Reading a Nanobody Interface One Replacement at a Time

P73 is a proline on a loop of the target, and it sits beside a helical surface that is greasy in places (V178, A182) and acidic in others (E171, E185, E188). A binder here has to satisfy both characters at once. The target is tRNA(Phe) 7-((3-amino-3-carboxypropyl)-4-demethylwyosine(37)-N(4))-methyltransferase, an enzyme that modifies a transfer RNA; the sequence shown may be one domain of it.

Target sequence: MEFSQYKANAMGKLEAAKSKGLVDEGVIEVLNAFNSHPDIFTTSSCAGRLQLIVLPDIGRKDSVELRKTWHRPVEFEEVKDALDNLDIPSNSIVILQGQSPIFHIACRTMELAQKFRGIVHSQGWKYSSLLTGNEDKWVVEILSANRIDNLLYREGVIDSPDDERLKFIIEESNKILVKAQARLEALEYIPSGL

The binder is a nanobody. Both chains are numbered sequentially from the first residue shown, not by an antibody scheme.

Starting nanobody: QVQLQESGGGLVAAGGSLRLSCAASGNVSSLYGVGWYRQAPGKERELVASILYEDYTRYADSVKGRFTISRDNAKNTVYLAMASLKPEDTAVYYCAAMDRFKLRSYRLTEKTANYWGQGTQVTVSS

Computed backbone of the complex, before any changes:
Amino acid sequence: MEFSQYKANAMGKLEAAKSKGLVDEGVIEVLNAFNSHPDIFTTSSCAGRLQLIVLPDIGRKDSVELRKTWHRPVEFEEVKDALDNLDIPSNSIVILQGQSPIFHIACRTMELAQKFRGIVHSQGWKYSSLLTGNEDKWVVEILSANRIDNLLYREGVIDSPDDERLKFIIEESNKILVKAQARLEALEYIPSGL
Amino acid sequence: QVQLQESGGGLVAAGGSLRLSCAASGNVSSLYGVGWYRQAPGKERELVASILYEDYTRYADSVKGRFTISRDNAKNTVYLAMASLKPEDTAVYYCAAMDRFKLRSYRLTEKTANYWGQGTQVTVSS
């Protein structure tokens, strides 16, 4: 399959995902800028997020992982409300995770993929890498080092942090997300320099 | 909640300079980005300049090289330094700001602005 056909298929999938509300609004401008270049196209994307994660005890087959997700910084009261409303099983671990945006970009040639990866790396996306390639396309992952996993407590074993400590954890997690999101605009200009 | 108060508007001759100030009060730690819009009589509001987290700035093409946006975090104030003013710059200038807890996108637009000031008049005479 030629590169142009791979791109046409990916654009069809992207439009379908947009119509279903499956594309994060906060990354659409970056996606448009990348896809405007004839020799690259996006295959997947994820805006940065904060997640409250409940991991059930290992070995409990009837337990289900619970998640609350925000694609923005969160206020203390929002996290407290989420914690108060989750039905957290005994011995579960409760985590607050901050995660930076991720993009996957297909490039027509290896030379273009290496150039693209080098540019995004120099702009602070330090964990960006060339994931896969074949004679038809080469995939770059855009990823920063900005991630934080906060072990908050274990239900019934270790008490949750007091309000002052939880506020600190939330704010530090918010800063990681805001910093990563502020870098998104620079990505829009990369295609014009390829 | 955040409140924005503009100041520094007035009458100035063409070729002159003004500096607008936007002072923020209230929960100012929630702010992600601040910028300036303007609306001339009979025209739609347009983005003039914005300054975001880590001092990322944008300017409208019509003001590039003449206007400079800056921020003083100690005073919670954003400034718009306007130089080489033209009669076409005559408008009401509005301060607008984004709340990081309500972010929908990383850019300041009319849709993403969460707070607006009352406006300050700038009049540039021939």

Every structure and outcome below is a computed prediction; nothing here was measured in an assay.

In the starting model, binder F101 rests on P73, V74 and E75 of the target, Y32 and Y53 cover V178, and several arginines face target glutamates. Each variant is compared with the reference, meaning the best design so far, which at first is the starting nanobody.

1. Problem: Does binder Y106 need its hydroxyl? In CDR3, it packs on target V30, L184 and E185 and hydrogen bonds to E188. The replacement is Y106F. Solution: The variant is predicted to bind more tightly and becomes the reference. F106 now packs on G26, A47, Q181 and L184, while binder Y56 gains packing and a hydrogen bond with R183. A ring without a hydroxyl probably suits this largely nonpolar spot.

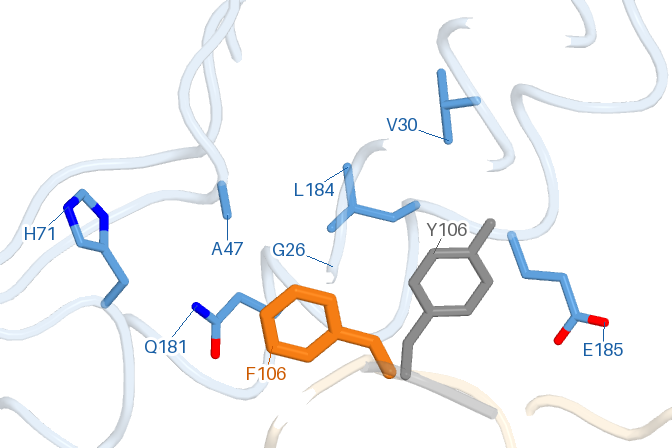
Close-up of Y106F, with the old side chain gray, the new one orange and target residues including G26, A47, Q181 and L184 blue. These views use one predicted model apiece and draw its polar contacts as dashes; some don't hold up in repeat predictions, and the text doesn't count them.

2. Problem: Can a CDR3 residue at the edge of the contact become acidic? Binder L103 only grazes target R72, P73 and Q181. The replacement is L103E. Solution: The predicted effect is strongly negative, and the reference stands. The model finds no dependable placement, so there are no new contacts to read. Such slight contacts don't explain so large a loss.

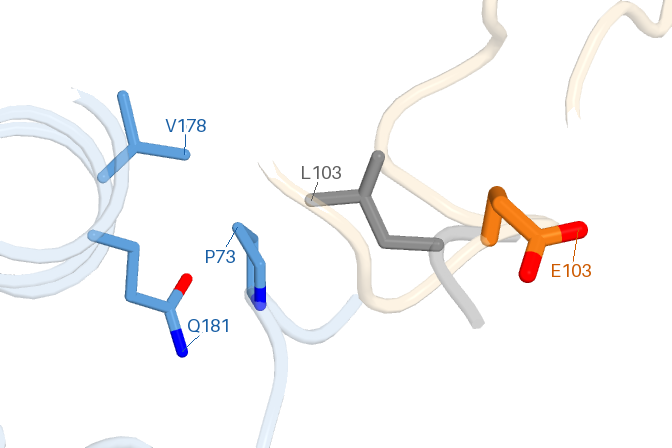
Close-up of L103E laid onto the earlier design's pose, with target P73, V178 and Q181.

3. Problem: What if the ring at F101 becomes a branched aliphatic chain, and a nearby arginine becomes lysine? F101 covers target P73, V74 and E75; R104 shares a backbone-to-backbone hydrogen bond with G26. The replacements are F101I and R104K. Solution: Together they are predicted to destabilize the complex severely, so the reference is kept. No trustworthy pose emerges. Losing the flat aromatic surface may matter, but the pair can't be separated.

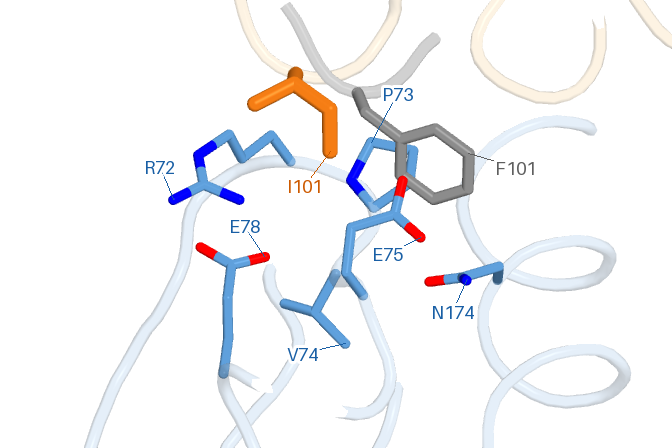
Close-up of F101I, with target P73, V74, E75 and N174 among the residues drawn.

4. Problem: How does the interface take four changes at once? Binder Y56 packs on target A182 and R183 and hydrogen bonds to R183, F106 fills the spot by G26, A47, Q181 and L184, R104 pairs with G26 through its backbone, and K111 lies lightly against E25. The replacements are Y56I, R104S, F106L and K111L. Solution: This variant is predicted to bind far more weakly and is dropped. Its binding mode is unresolved. Two aromatic rings vanish together, a plausible cause, though no single edit can be blamed.

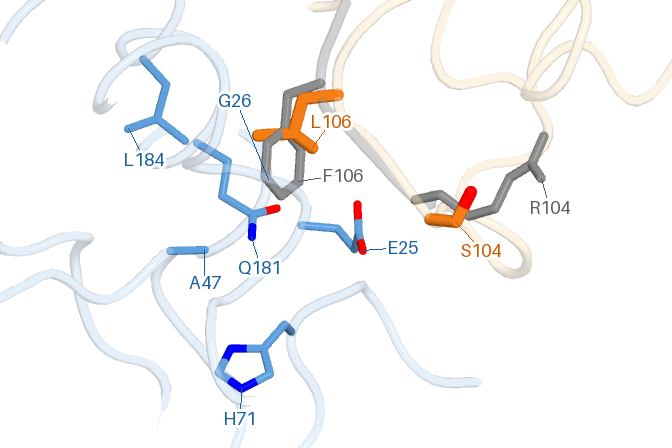
Close-up of F106L and R104S, with target E25, G26, A47, Q181 and L184 among the residues drawn.

5. Problem: Is the exact shape of L103 important? The replacement, L103I, keeps the side chain greasy and the same size, at a position that only brushes target R72, P73 and Q181. Solution: Again the predicted loss is large, and the reference doesn't change. The model can't place this variant reliably. Since isoleucine is as nonpolar as leucine, charge alone can't account for the sensitivity here, and the contacts leave it unexplained.

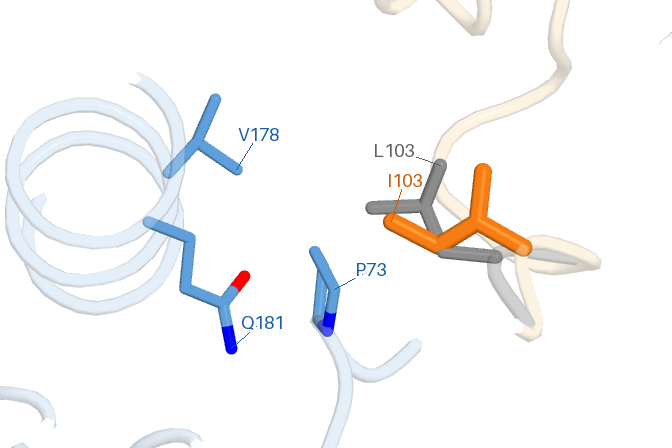
Close-up of L103I, with target P73, V178 and Q181.

6. Problem: Can flexible or branched aliphatic chains stand in for two aromatics? Binder Y56 contacts target A182 and R183, and F101 covers P73, V74 and E75. The replacements are Y56I and F101M. Solution: The complex is predicted to be heavily destabilized, and the reference carries on. No settled pose is available. Both edits remove a ring, which may be the shared fault, but their separate effects are unknown.

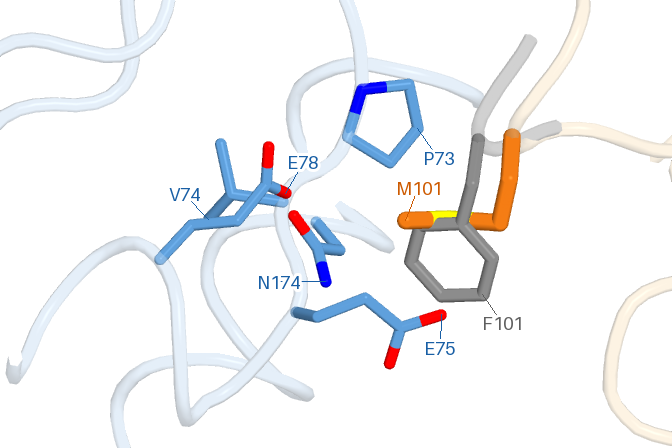
Close-up of F101M, with target P73, V74, E75 and N174 among the residues drawn.

7. Problem: What happens when two charged binder residues become aromatic? E54 packs on target K179; R100 packs on P73 and forms a salt bridge with E171. The replacements are E54W and R100F. Solution: Predicted binding is much weaker, so neither edit is retained. The pose is too uncertain to interpret. R100F gives up a charge that complements E171, a possible cost, while the bulk of W54 is another candidate.

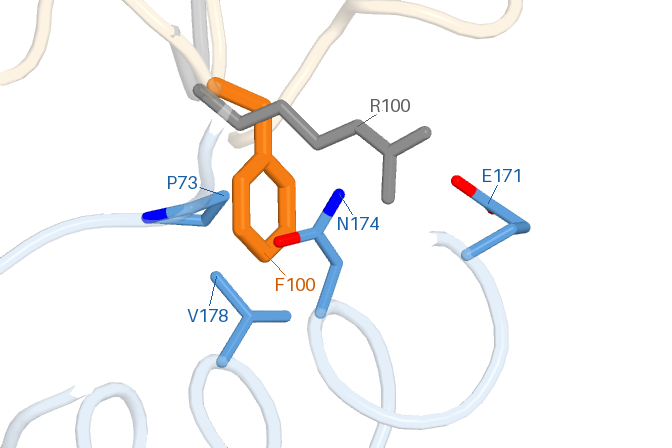
Close-up of R100F laid onto the earlier design's pose, with target P73, E171, N174 and V178.

8. Problem: Can the acidic patch do without its arginine? Binder R107 packs on target E185 and makes salt bridges with E185 and E188, while L103 makes only its light contacts. The replacements are L103D and R107I. Solution: The predicted effect is negative, and large; the reference remains. There is no firm model of the new contacts. Isoleucine can't answer the negative charge of the glutamates, though L103D may contribute just as much.

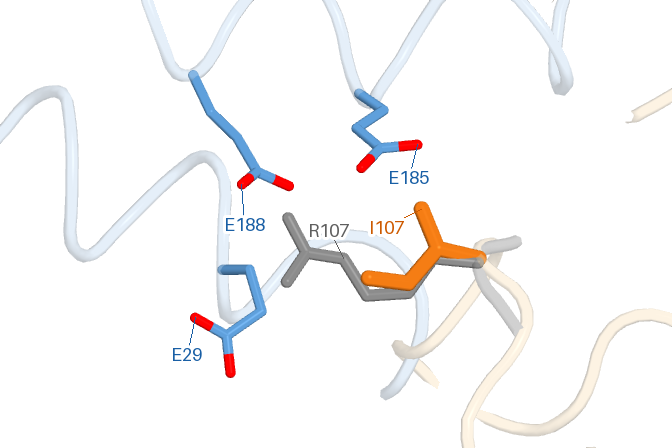
Close-up of R107I laid onto the earlier design's pose, with target E29, E185 and E188.

9. Problem: Can much of the CDR3 tip be rebuilt together? Binder F101 covers target P73, V74 and E75, F106 packs on G26, A47, Q181 and L184, L103 skims the surface, and S105 lightly meets E25 and G26. The replacements are F101L, L103V, S105R and F106L. Solution: This variant is predicted to bind far more weakly, and it isn't carried forward. Its placement is unreliable. Two rings are lost at once, a likely burden, but the four edits remain entangled.

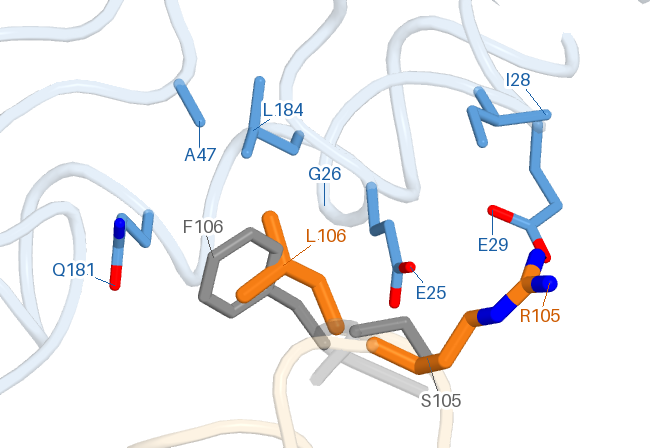
Close-up of F106L and S105R, with target E25, G26, A47, Q181 and L184 among the residues drawn.

10. Problem: How much side chain can be trimmed from CDR2 and F101? Binder Y53 packs on target V178 and K179, E54 on K179, Y56 on A182 and R183, and F101 on P73, V74 and E75. The replacements are Y53D, E54A, Y56S and F101A. Solution: The complex is predicted to be strongly destabilized, and the reference holds. No credible pose results. Much contact surface disappears with three aromatic rings, which probably hurts, although the edits can't be ranked.

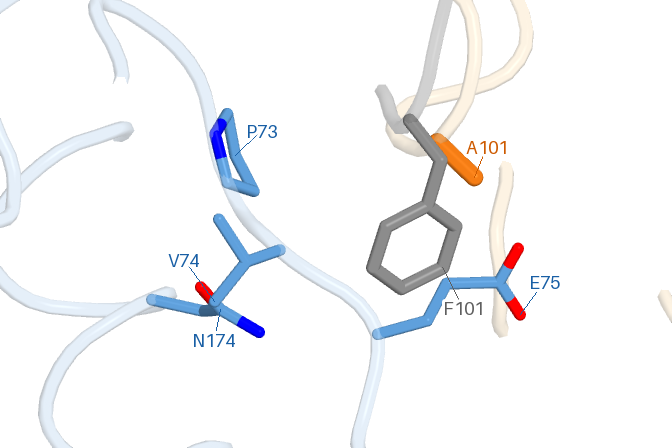
Close-up of F101A laid onto the earlier design's pose, with target P73, V74, E75 and N174.

11. Problem: Does CDR1 need its tyrosine? Binder Y32 packs on target V178 and A182. The replacement is Y32S, made alone. Solution: Predicted binding falls sharply, and the reference is unchanged. The model offers no stable arrangement to examine. Serine is small and polar, so it probably can't cover the two nonpolar residues as tyrosine does.

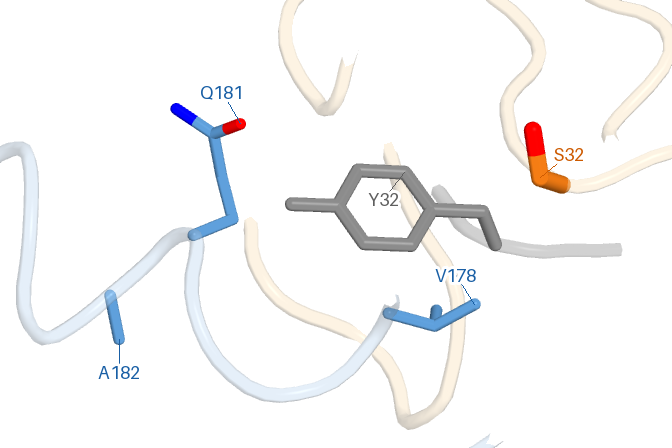
Close-up of Y32S, with target V178, Q181 and A182.

12. Problem: Is the arginine at R58 essential? In CDR2, it packs on target E185, forms a salt bridge with it and hydrogen bonds to Y189. The replacement is R58H. Solution: The predicted effect is essentially neutral, so the reference stays. H58 keeps the hydrogen bond to Y189 but loses its contacts with E185. Binder R107 also pairs with E185, which may cushion the loss.

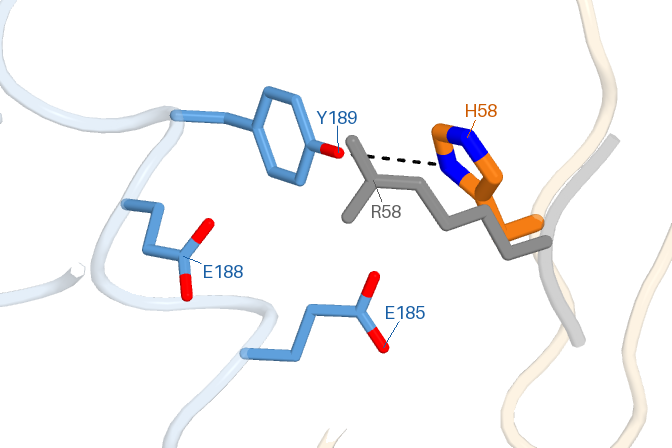
Close-up of R58H, with target E185, E188 and Y189.

13. Problem: Will another aromatic serve at F101? The residue packs on target P73, V74 and E75. The replacement is F101Y, which keeps the ring and adds a hydroxyl. Solution: By itself, this change is predicted to weaken binding greatly, and it is set aside. The variant has no dependable pose. The contacts don't show why one added hydroxyl should cost so much.

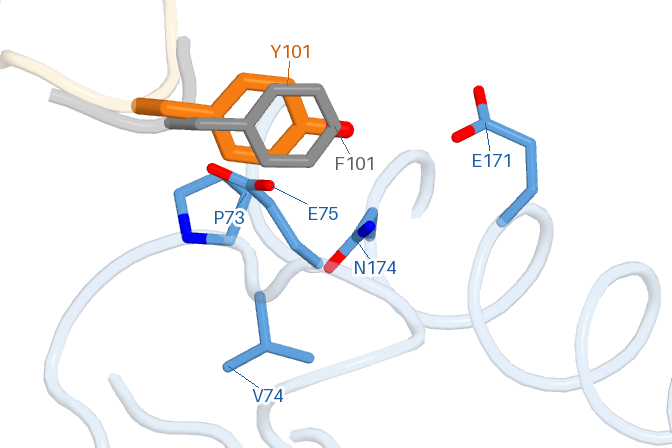
Close-up of F101Y, with target P73, V74, E75, E171 and N174.

14. Problem: Can CDR2 lose a side chain while CDR3 swaps one positive charge for another? Binder E54 packs on target K179; R107 packs on E185 and forms salt bridges with E185 and E188. The replacements are E54G and R107K. Solution: The pair is predicted to stabilize the complex, and it becomes the reference. The pose shifts. K107 reaches E29 as well as E185 and E188, G54 lies lightly by K175, and Y32 trades A182 for P73. Lysine keeps the charge that suits this acidic patch, but the gain can't be assigned to either edit.

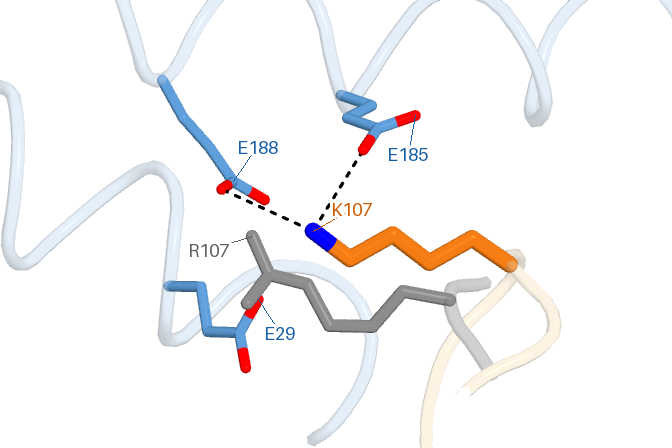
Close-up of R107K, with target E29, E185 and E188.

15. Problem: Is a charge still useful at R100? In the shifted pose, this binder residue packs on target P73 and hydrogen bonds to the backbone of V74. The replacement is R100M. Solution: The variant is predicted to bind more tightly and is the new reference. M100 packs on P73 and V178. The pose moves again, with Y32 and L52 now on A182 and Y32 hydrogen bonding to that residue's backbone. An uncharged, greasy chain likely suits P73 and V178 better.

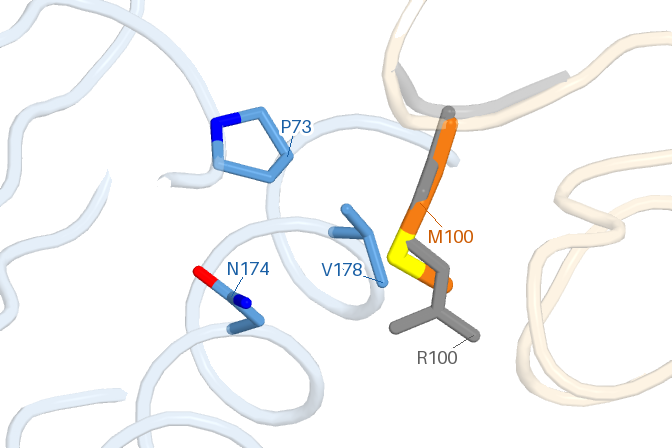
Close-up of R100M, the old binder laid onto the new pose, with target P73, N174 and V178.

16. Problem: Does a residue away from the contact matter? Binder V34, in CDR1, has no steady contact with the target. The replacement is V34I. Solution: Predicted binding is about the same, and the reference is retained. I34 makes no steady target contact either, which fits a small change between two nonpolar side chains.

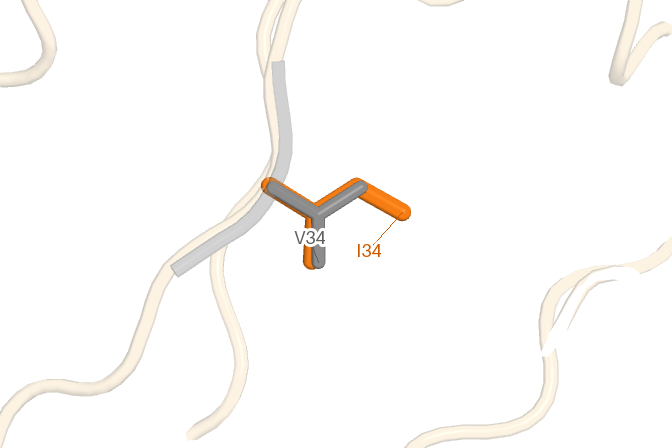
Close-up of V34I, with no target residue near enough to be drawn.

17. Problem: What if charge is added in CDR2 and reversed in CDR3? Binder L52 packs on target A182; K107 forms salt bridges with E29 and E188 and packs on E185 and E188. The replacements are L52R and K107D. Solution: The predicted effect is strongly negative, and neither edit advances. The pose can't be trusted. Aspartate would bring negative charge to glutamates, a likely source of repulsion, though L52R may share the blame.

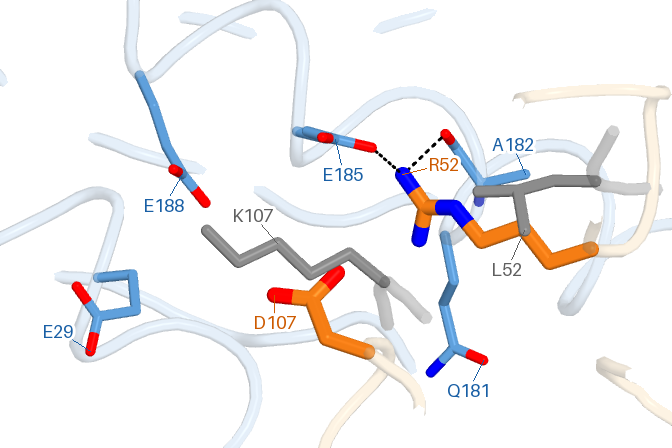
Close-up of K107D and L52R, with target E29, Q181, A182, E185 and E188.

18. Problem: How do four mostly conservative or polar changes behave together? Binder Y53 packs on target K175, V178 and K179, R58 packs on E185, F101 covers P73, V74 and E75, and N114 has no steady contact. The replacements are Y53S, R58K, F101Y and N114H. Solution: This variant is predicted to bind more tightly and becomes the reference. S53 keeps V178 and hydrogen bonds to the backbone of K179, K58 forms a salt bridge with E185, and Y101 keeps its packing while hydrogen bonding to N174. H114 still has no steady contact. The new polar contacts may help, but the edits aren't separable.

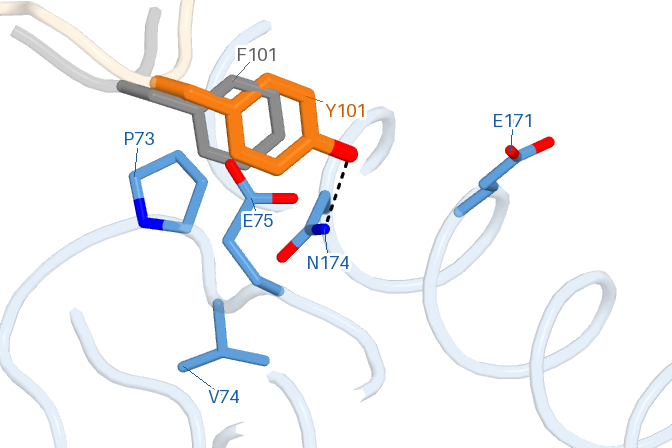
Close-up of F101Y, with target P73, V74, E75, E171 and N174.

The overall best is this last variant, predicted to bind far more tightly than the starting nanobody. It carries Y53S, E54G, R58K, R100M, F101Y, Y106F and R107K, plus N114H away from the contact.

Best design: QVQLQESGGGLVAAGGSLRLSCAASGNVSSLYGVGWYRQAPGKERELVASILSGDYTKYADSVKGRFTISRDNAKNTVYLAMASLKPEDTAVYYCAAMDMYKLRSFKLTEKTAHYWGQGTQVTVSS

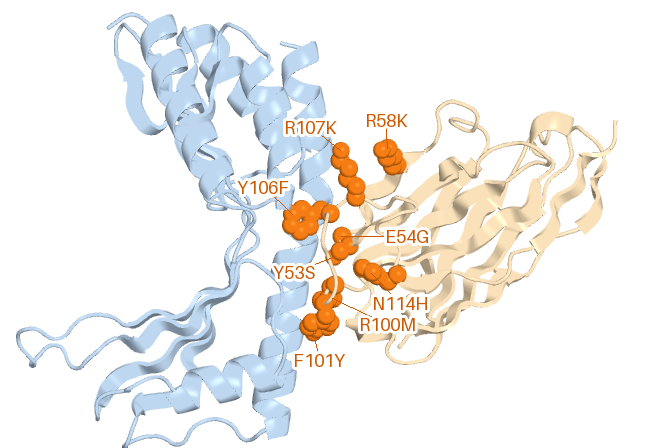
The whole complex, with the target pale blue, the binder pale orange and the side chains that differ from the start as orange spheres.

What this target wants from a binder

The predictions favor aromatic side chains at three points. Position 32 should stay tyrosine, over V178 and A182. Position 106 favors phenylalanine, beside G26, A47, Q181 and L184; leucine appears there only in failing combinations. Position 101 favors a ring against P73, V74 and E75, but which ring depends on context: tyrosine fails alone in an early reference and succeeds later alongside other edits. Y56 is also worth keeping, since isoleucine and serine occur only in failing groups.

Near the glutamates, position 107 favors a positive charge facing E29, E185 and E188. Position 58 is more forgiving: histidine is neutral, and lysine belongs to a successful set. Position 100 favors methionine against P73 and V178.

In CDR2, a small residue at 53 and glycine at 54 are compatible with the best design, though neither was tested alone. L52 is best left nonpolar, a tentative lesson because L52R came with K107D.

The predictions advise against negative charge facing the acidic patch, against trading rings for aliphatic chains, and against altering L103, where even isoleucine fails for reasons the contacts don't reveal.